# An antibody Fv against the iron dicitrate transport regulator FecR

This site on FecR, from Pseudomonadota, mixes acidic, basic and hydrophobic side chains, many of them on loops. An antibody has to cover the nonpolar surface while finding partners for any charged groups it takes out of water.

Target sequence: MEPWPADRQRQRLDDFVAELGRYRQGWLRCDPAVGHLRISGTFALGDSEQTLQALVDALPIRAQRRTRFWVTLTAA

Starting Fv: VH: QVHLEESGGGLVKPGGSLRLSCVASGFTFSSYDMSWIRQAPGKGLEWLSYISKDGSEISNADSMKGRFTISRDNARSSLYLQVHSLRVEDTAVYYCARDSLLSPFSPGVFDHWGQGTLVTVSS VL: QSALTQPPSASGTPGQRVTISCSGSSSKSGIDSVHWYQQLPGTAPKLLIYSTYKRPSGVPDRFSGSRSGTSASLAISGLRSEDEADYYCAAFDNSIDGAVFGTGTKVTVL

Predicted structure:
């Protein structure tokens, strides 16, 4: 699957994170507590760090590095 | 001032063993994951092993599996690499490196390195 | 023994712009964060760029990172004699659960 920009309209954060995780290096998880949050816009799936920074900037969430191989999005 | 100082290198015969040490200062050692990276003379960088800040998670490069053991002692701000069954191709400068907290998204960002300790394996 | 591919050398005269490419994984998603290290002769590597674009404190803004498609690039603008060094890209490789370095590029200032 090619990682290119795709429009989203009120997609659940947990669904988007699962999709983004297929295109990044390292494991990516969404805490169930924030999975319900909705996102809208166009996102480049091939540039995971810019996309993750955009999510953290737009939503009441933060990224936590649990190990070298794990990043979890949690409530801010 | 963040500082990492490796020691324990030297000349050994094939089949020998060494214990490399890295002493950390100028930062809270127990807050950082650490790695060992080596560089053979005239060659590039090769990642060897990783240990998490509390020591609970370890990852090793496949080429080093079974012969190298990473450990840490947070009370002494020290990182170790036990190397066994040394071969001539293990001749290299061995660096300890701190895994950065600069990005919550990117693992394996080595923001500080020691000056290295030379291991020479001579047949 | 995977490695990211870099040109073995690059050169320029003082004041010029030099770019170094870094490519690797054949994976369909094989483009993500790349980090760059500078190794001056006889010294340990130093972090130059992390997360593809970002400079740690103390790195001059004439060093910049970018990406395009399946590759990343380091650019050195305003080349100076002190920039003569080896440069390595690095990334995390999910298939080995570890870091992988590029083959290295020797930059020569003419």
């Amino acid at each position: 699957m090619e990682p290119w920009p795709a429009d989203r309209q009120r997609q659940r954060l947990d669904d988007f994170v699962a999709e983004l995780g297929r295109y990044r290096q390292g494991w990516l998880r969404c805490d169930p507590a924030v999975g319900h949050l909705r996102i809208s816009g166009t996102f480049a799936l091939g540039d995971s760090e810019q996309t993750l920074q955009a999510l953290v900037d737009a939503l009441p969430i933060r990224a936590q590095r649990r190990t070298r191989f794990w990043v979890t999005l949690t409530a801010a | 001032q963040v500082h990492l100082e490796e020691s324990g290198g030297g000349l050994v015969k094939p089949g020998g063993s060494l214990r490399l040490s890295c002493v950390a200062s100028g930062f809270t050692f127990s807050s950082y994951d650490m790695s060992w990276i080596r560089q053979a003379p005239g060659k590039g960088l090769e990642w060897l092993s990783y240990i998490s800040k509390d020591g609970s998670e370890i990852s090793n490069a496949d080429s080093m599996k079974g012969r190298f053991t990473i450990s840490r002692d947070n009370a002494r701000s020290s990182l170790y690499l036990q190397v066994h069954s040394l071969r001539v191709e293990d001749t290299a400068v061995y660096y300890c490196a701190r895994d950065s907290l600069l990005s919550p998204f990117s693992p394996g960002v080595f923001d500080h390195w020691g000056q290295g300790t030379l291991v020479t394996v001579s047949s | 023994q995977s490695a990211l591919t870099q040109p073995p050398s690059a050169s320029g005269t003082p004041g010029q712009r030099v770019t170094i490419s870094c490519s690797g994984s054949s994976s369909k998603s094989g483009i993500d964060s790349v980090h760059w290290y500078q190794q001056l002769p006889g010294t340990a590597p130093k972090l130059l760029i992390y997360s593809t674009y970002k400079r740690p404190s103390g790195v001059p803004d004439r060093f910049s990172g970018s990406r395009s498609g399946t590759s990343a690039s380091l650019a050195i603008s305003g080349l100076r004699s002190e920039d003569e060094a080896d440069y390595y890209c690095a990334a995390f490789d999910n298939s080995i659960d570890g870091a992988v370095f590029g083959t290295g590029t020797k930059v020569t200032v003419l």

Residues are numbered sequentially along each chain, with no antibody numbering scheme. All structures and binding outcomes here are computed predictions, not measurements. Each mutant is compared with the baseline, the best design up to that point.

## The loops facing target Arg68 and Phe69

The first mutant combines heavy-chain Y50E with light-chain S51K and G98Q, and predicted binding is reduced. In the baseline, heavy-chain Tyr50 lies against target Arg68 and hydrogen-bonds to its backbone, light-chain Ser51 hydrogen-bonds to target Glu49, and light-chain Gly98 grazes target Arg68 and Phe69. Glutamate and lysine look like good charge partners for Arg68 and Glu49, yet no reliable pose emerges. Losing the ring or crowding a small site may outweigh the attraction.

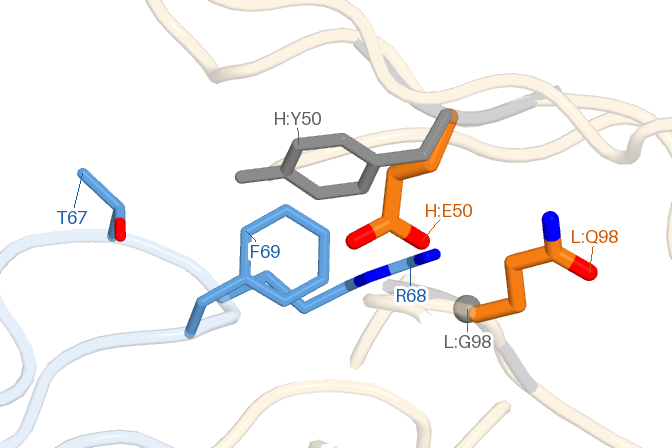
Heavy-chain Y50E and light-chain G98Q overlaid on the baseline pose near target Thr67, Arg68 and Phe69, with old side chains gray, new ones orange and target residues blue. Only one of the repeated predictions is pictured each time, with dashes for its possible hydrogen bonds; the text counts only contacts that most of the models share.

With heavy-chain G108L and light-chain G30V, the modelled interface improves. Heavy-chain Gly108 only brushed target Arg68, whereas leucine packs against target Phe69, a natural partner for a hydrocarbon side chain. Light-chain Val30 makes slight contact with target Gly46, where glycine had no steady partner. Nearby, heavy-chain Pro107 shifts from Arg68 to Phe69. Added nonpolar packing plausibly helps, though neither substitution is tested alone. Both enter the baseline.

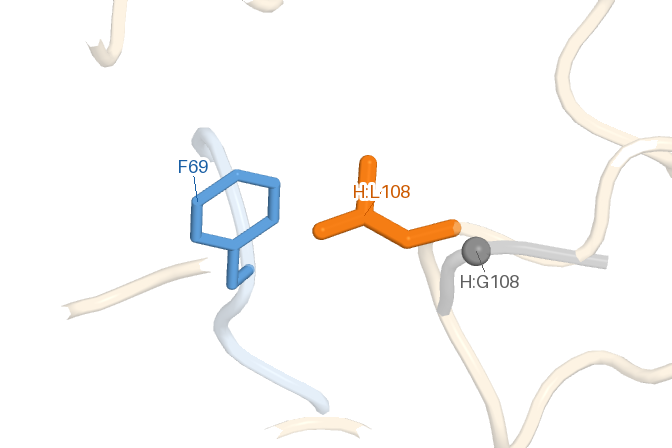
Heavy-chain G108L beside target Phe69.

## Heavy-chain CDR3 and the surrounding light-chain loops

Heavy-chain D33R and F105L, together with light-chain N94L, are predicted to be severely damaging. Heavy-chain Asp33 forms a salt bridge with target Arg65, which arginine would be expected to repel. Heavy-chain Phe105 rests on target Glu49, Leu52, Gln53 and Ala63, and leucine offers less surface. Light-chain Asn94 hydrogen-bonds to the backbone of target Arg24 and Gly26, which a leucine side chain cannot do. With no dependable pose, the blame cannot be divided.

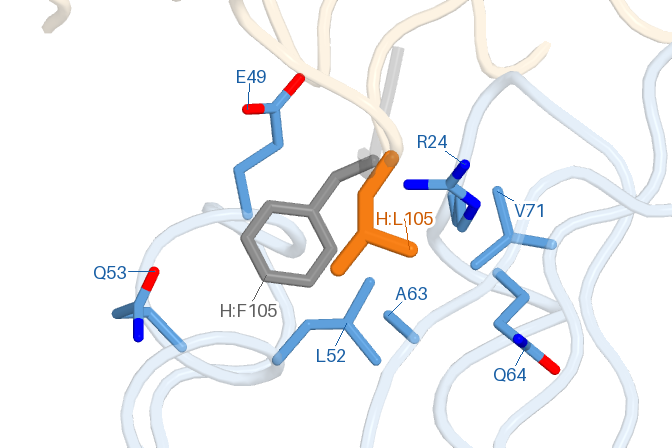
Heavy-chain F105L overlaid on the baseline pose among target Arg24, Glu49, Leu52, Gln53 and Ala63.

The modelled interface deteriorates with light-chain V30M and F92Y. Light-chain Val30 only skims target Gly46, but light-chain Phe92 sits against target Gln25, Gly26, Trp27 and Phe69. A hydroxyl may be hard to accommodate among those rings, or methionine may be too long. The mutant's placement is too uncertain to tell.

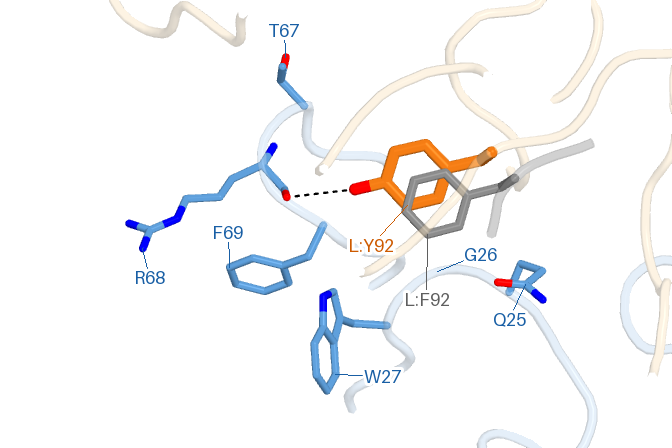
Light-chain F92Y near target Gln25, Gly26, Trp27 and Phe69.

Heavy-chain P104F and P107A plus light-chain F92E also reduce predicted binding. The baseline's heavy-chain Pro104 and Pro107 touch target Ala63 and Phe69, respectively. Replacing them could loosen the loop, while glutamate puts a charge where light-chain Phe92 meets target Trp27 and Phe69. These explanations are tentative, since the model settles on no clear pose.

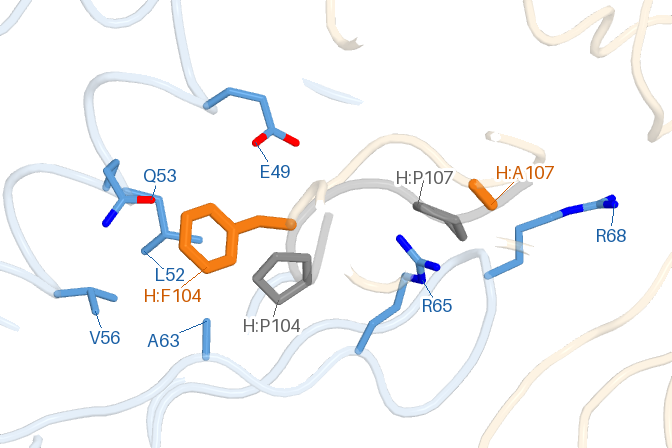
Heavy-chain P104F and P107A with target Glu49, Ala63, Arg65 and Arg68.

For heavy-chain D99G and F105Y with light-chain D32E, predicted binding is sharply reduced. Glycine removes the salt bridge from heavy-chain Asp99 to target Arg65, and tyrosine adds a polar tip to the ring lying on target Leu52 and Ala63. Light-chain Asp32 hydrogen-bonds to target Ser48 and the Gln25 backbone, close to the like charge of target Asp47. Glutamate keeps that charge but may overreach those partners. No trustworthy pose is available to check this.

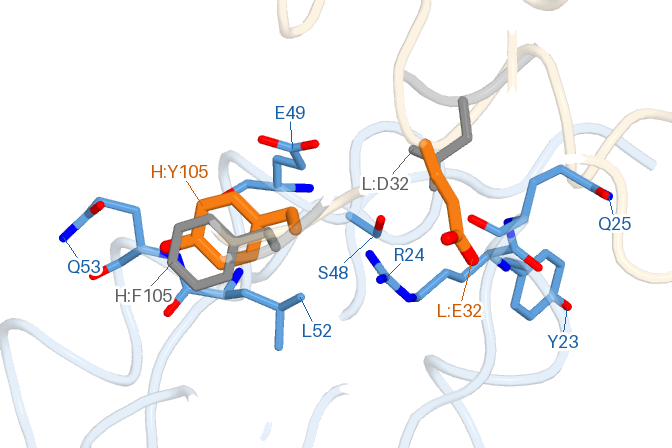
Heavy-chain F105Y and light-chain D32E overlaid on the baseline pose near target Gln25, Ser48, Glu49 and Leu52.

The combination of heavy-chain P104I and P107A with light-chain D93Y is predicted to be advantageous. Heavy-chain Ile104 extends proline's contact with target Ala63 along the strand to Gln64 and Arg65. Heavy-chain Ala107 stays on target Phe69, and light-chain Tyr93, like the aspartate, only grazes target Gln25. The salt bridges from heavy-chain Asp33 and Asp99 to Arg65 disappear, so broader packing may be compensating. P107A has now appeared with opposite outcomes, showing how much accompanying substitutions matter. All three are carried forward.

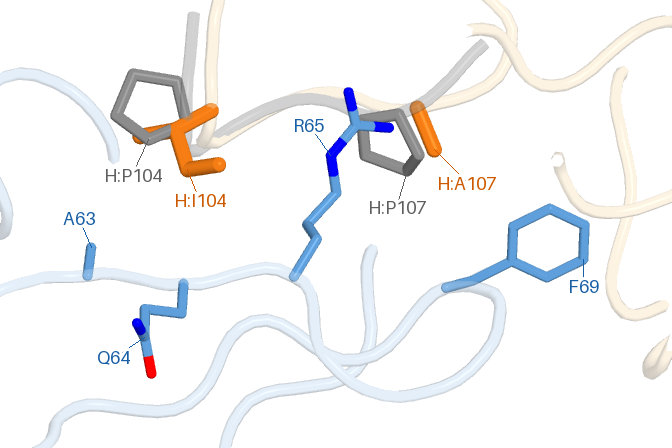
Heavy-chain P104I and P107A against target Ala63, Gln64, Arg65 and Phe69.

Predicted binding is reduced when heavy-chain S106A joins light-chain F92Y and D97S. Alanine lacks the hydroxyl that links heavy-chain Ser106 to target Glu49. Light-chain Tyr92 keeps target Phe69 but trades Gly26 and Trp27 for Gln25. Light-chain Ser97 gives up aspartate's hydrogen bond to Trp27, salt bridge with target Arg68 and packing on Phe69. Any of these losses could contribute.

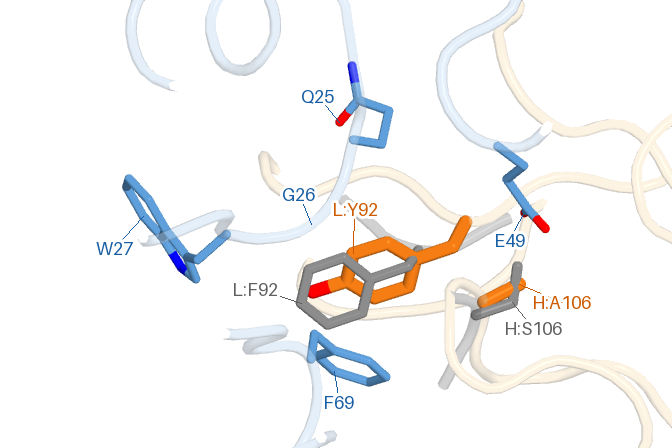
Light-chain F92Y and heavy-chain S106A with target Gln25, Gly26, Trp27, Glu49 and Phe69.

## Heavy-chain CDR2 and the polar contacts across the site

Pairing heavy-chain Y50E with heavy-chain D99W makes the modelled interface deteriorate markedly. Heavy-chain Tyr50 now lies on target Arg68 and Phe69, a broad surface that glutamate would cover poorly. Heavy-chain Asp99 has no steady target contact, but tryptophan's bulk could distort its loop. Like the earlier mutant containing Y50E, this one yields no reliable pose.

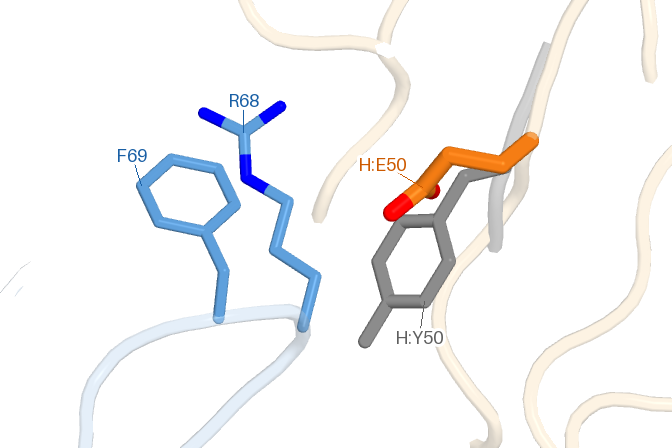
Heavy-chain Y50E beside target Arg68 and Phe69.

Heavy-chain S103M with light-chain D32Y and N94K is predicted to be highly damaging. Each replaces a short hydrogen-bonding residue: heavy-chain Ser103 pairs with target Glu49, light-chain Asp32 with target Ser48, and light-chain Asn94 with the backbone of target Gly26. Larger side chains probably cannot reproduce that close geometry, although the mutant's pose is unresolved.

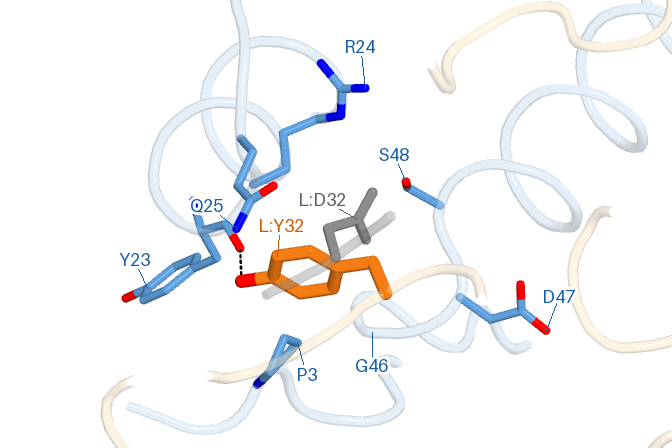
Light-chain D32Y near target Arg24, Gln25, Asp47 and Ser48.

On its own, heavy-chain Y50W improves predicted binding. Tryptophan meets the same target residues as tyrosine, Arg68 and Phe69, and heavy-chain Ser59 gains a hydrogen bond to Arg68. The larger ring probably covers the arginine and its aromatic neighbor more fully, which also fits the poor showing of the mutants with glutamate here. Heavy-chain Trp50 joins the baseline.

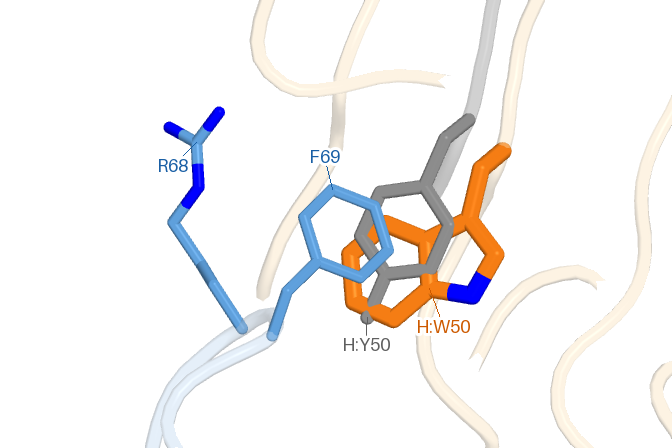
Heavy-chain Y50W against target Arg68 and Phe69.

The modelled interface improves with heavy-chain V109I and light-chain I31L and D97N. The first two positions have no steady target contact before or after. Light-chain Asn97 packs against target Trp27 and Phe69, but lacks aspartate's hydrogen bond to Trp27 and salt bridge with target Arg68. Light-chain Val30 also reaches target Pro3. A neutral amide may suit the aromatic surroundings, though the contacts do not clearly explain the gain. All three substitutions are kept.

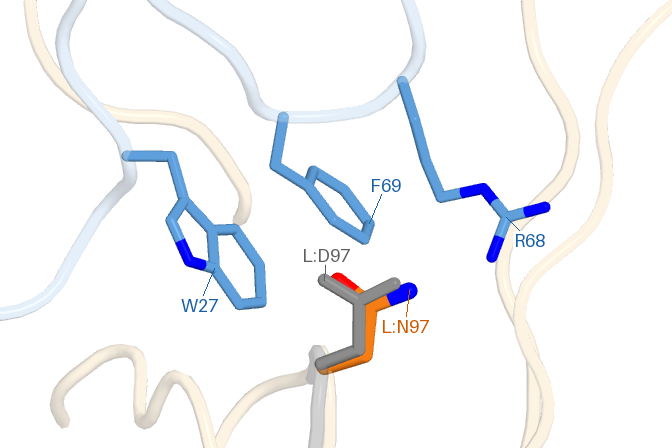
Light-chain D97N with target Trp27, Arg68 and Phe69.

## The target surface from Asp47 to Val56

Light-chain S33D alone greatly reduces predicted binding. Serine hydrogen-bonds to target Glu49, whereas aspartate brings a negative charge up against it. Heavy-chain Ser106 loses its hydrogen bond to Glu49 too. The aspartate does form a salt bridge with target Arg24, but this apparently cannot offset the repulsion and the disrupted hydrogen bonds.

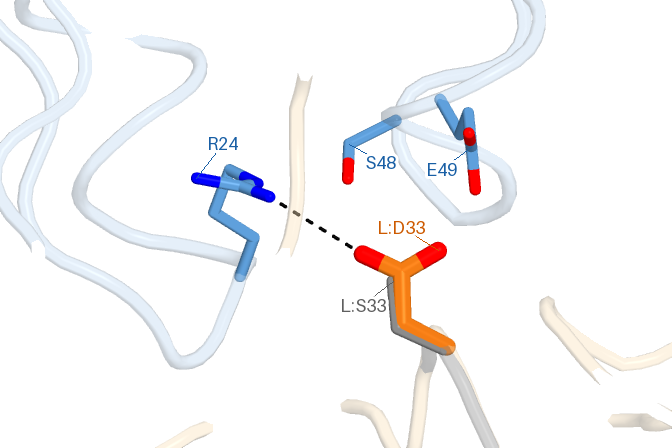
Light-chain S33D near target Arg24, Ser48 and Glu49.

Heavy-chain F105S is predicted to be strongly damaging. Serine keeps the backbone hydrogen bond to target Arg24 and adds hydrogen bonds to target Glu49, but abandons the ring's packing on target Leu52, Gln53, Val56 and Ala63. Heavy-chain Trp50 also loses target Arg68, while the salt bridge from heavy-chain Asp99 to target Arg65 returns. The new polar contacts seem a poor substitute for covering this hydrophobic patch.

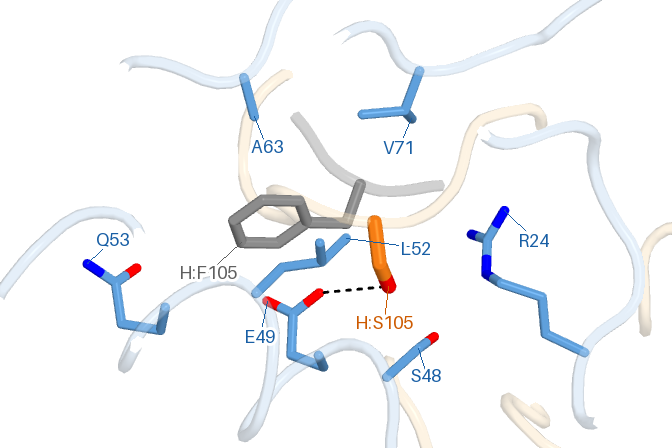
Heavy-chain F105S among target Arg24, Ser48, Glu49, Leu52, Gln53 and Ala63.

With light-chain Y53W, the modelled interface deteriorates. Tyrosine both lies against target Asp47 and hydrogen-bonds to it, while tryptophan makes only glancing contact. Light-chain Asp32 also loses its packing on Asp47. The likely lesson is that this carboxylate needs a well-placed hydroxyl more than a larger ring.

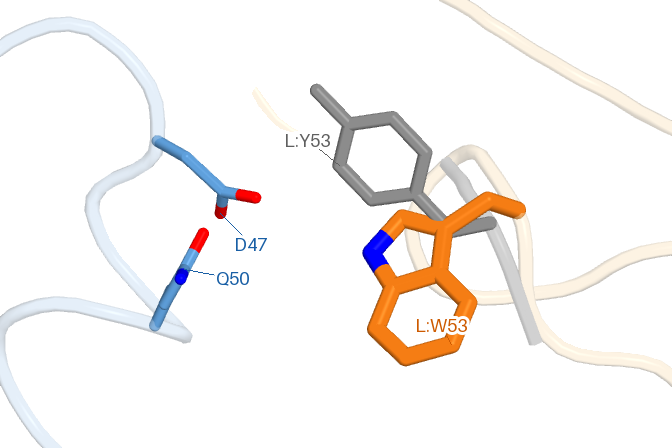
Light-chain Y53W beside target Asp47 and Gln50.

## What the target wants from a binder

The best design carries heavy-chain Y50W, P104I, P107A, G108L and V109I, and light-chain G30V, I31L, D93Y and D97N. Its predicted binding is greatly improved over the start, and its interface is modelled with confidence.

Final Fv: VH: QVHLEESGGGLVKPGGSLRLSCVASGFTFSSYDMSWIRQAPGKGLEWLSWISKDGSEISNADSMKGRFTISRDNARSSLYLQVHSLRVEDTAVYYCARDSLLSIFSALIFDHWGQGTLVTVSS VL: QSALTQPPSASGTPGQRVTISCSGSSSKSVLDSVHWYQQLPGTAPKLLIYSTYKRPSGVPDRFSGSRSGTSASLAISGLRSEDEADYYCAAFYNSINGAVFGTGTKVTVL

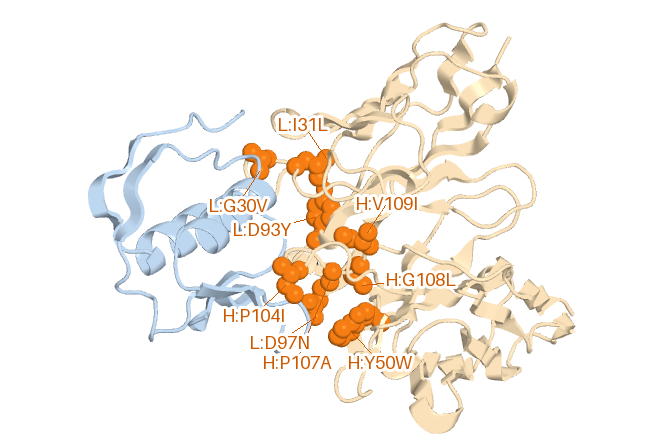
The final complex, with the target pale blue, the Fv pale orange and side chains that differ from the start as orange spheres.

The predictions favor phenylalanine at heavy-chain 105, covering target Leu52, Val56 and Ala63, and tryptophan at heavy-chain 50, across target Arg68 and Phe69. With less certainty, because they changed in groups, they favor nonpolar heavy-chain Ile104 along the target strand and heavy-chain Leu108 and light-chain Phe92 around Phe69.

At the polar positions they favor neutral hydrogen-bond donors: serines at light-chain 33 and 51 and heavy-chain 103 and 106 for target Glu49, and light-chain Tyr53 for target Asp47. Short light-chain Asp32 and Asn94 appear to suit target Ser48 and the loop around target Gly26. Light-chain Ser33 and Tyr53 have the most direct support.

The predictions argue against negative charge beside Glu49, bulky replacements for the short polar residues, and exchanging aromatic packing for polar contacts. Salt bridges alone are a poor guide, since the modelled interface improves in mutants that lose them and deteriorates in mutants that gain them.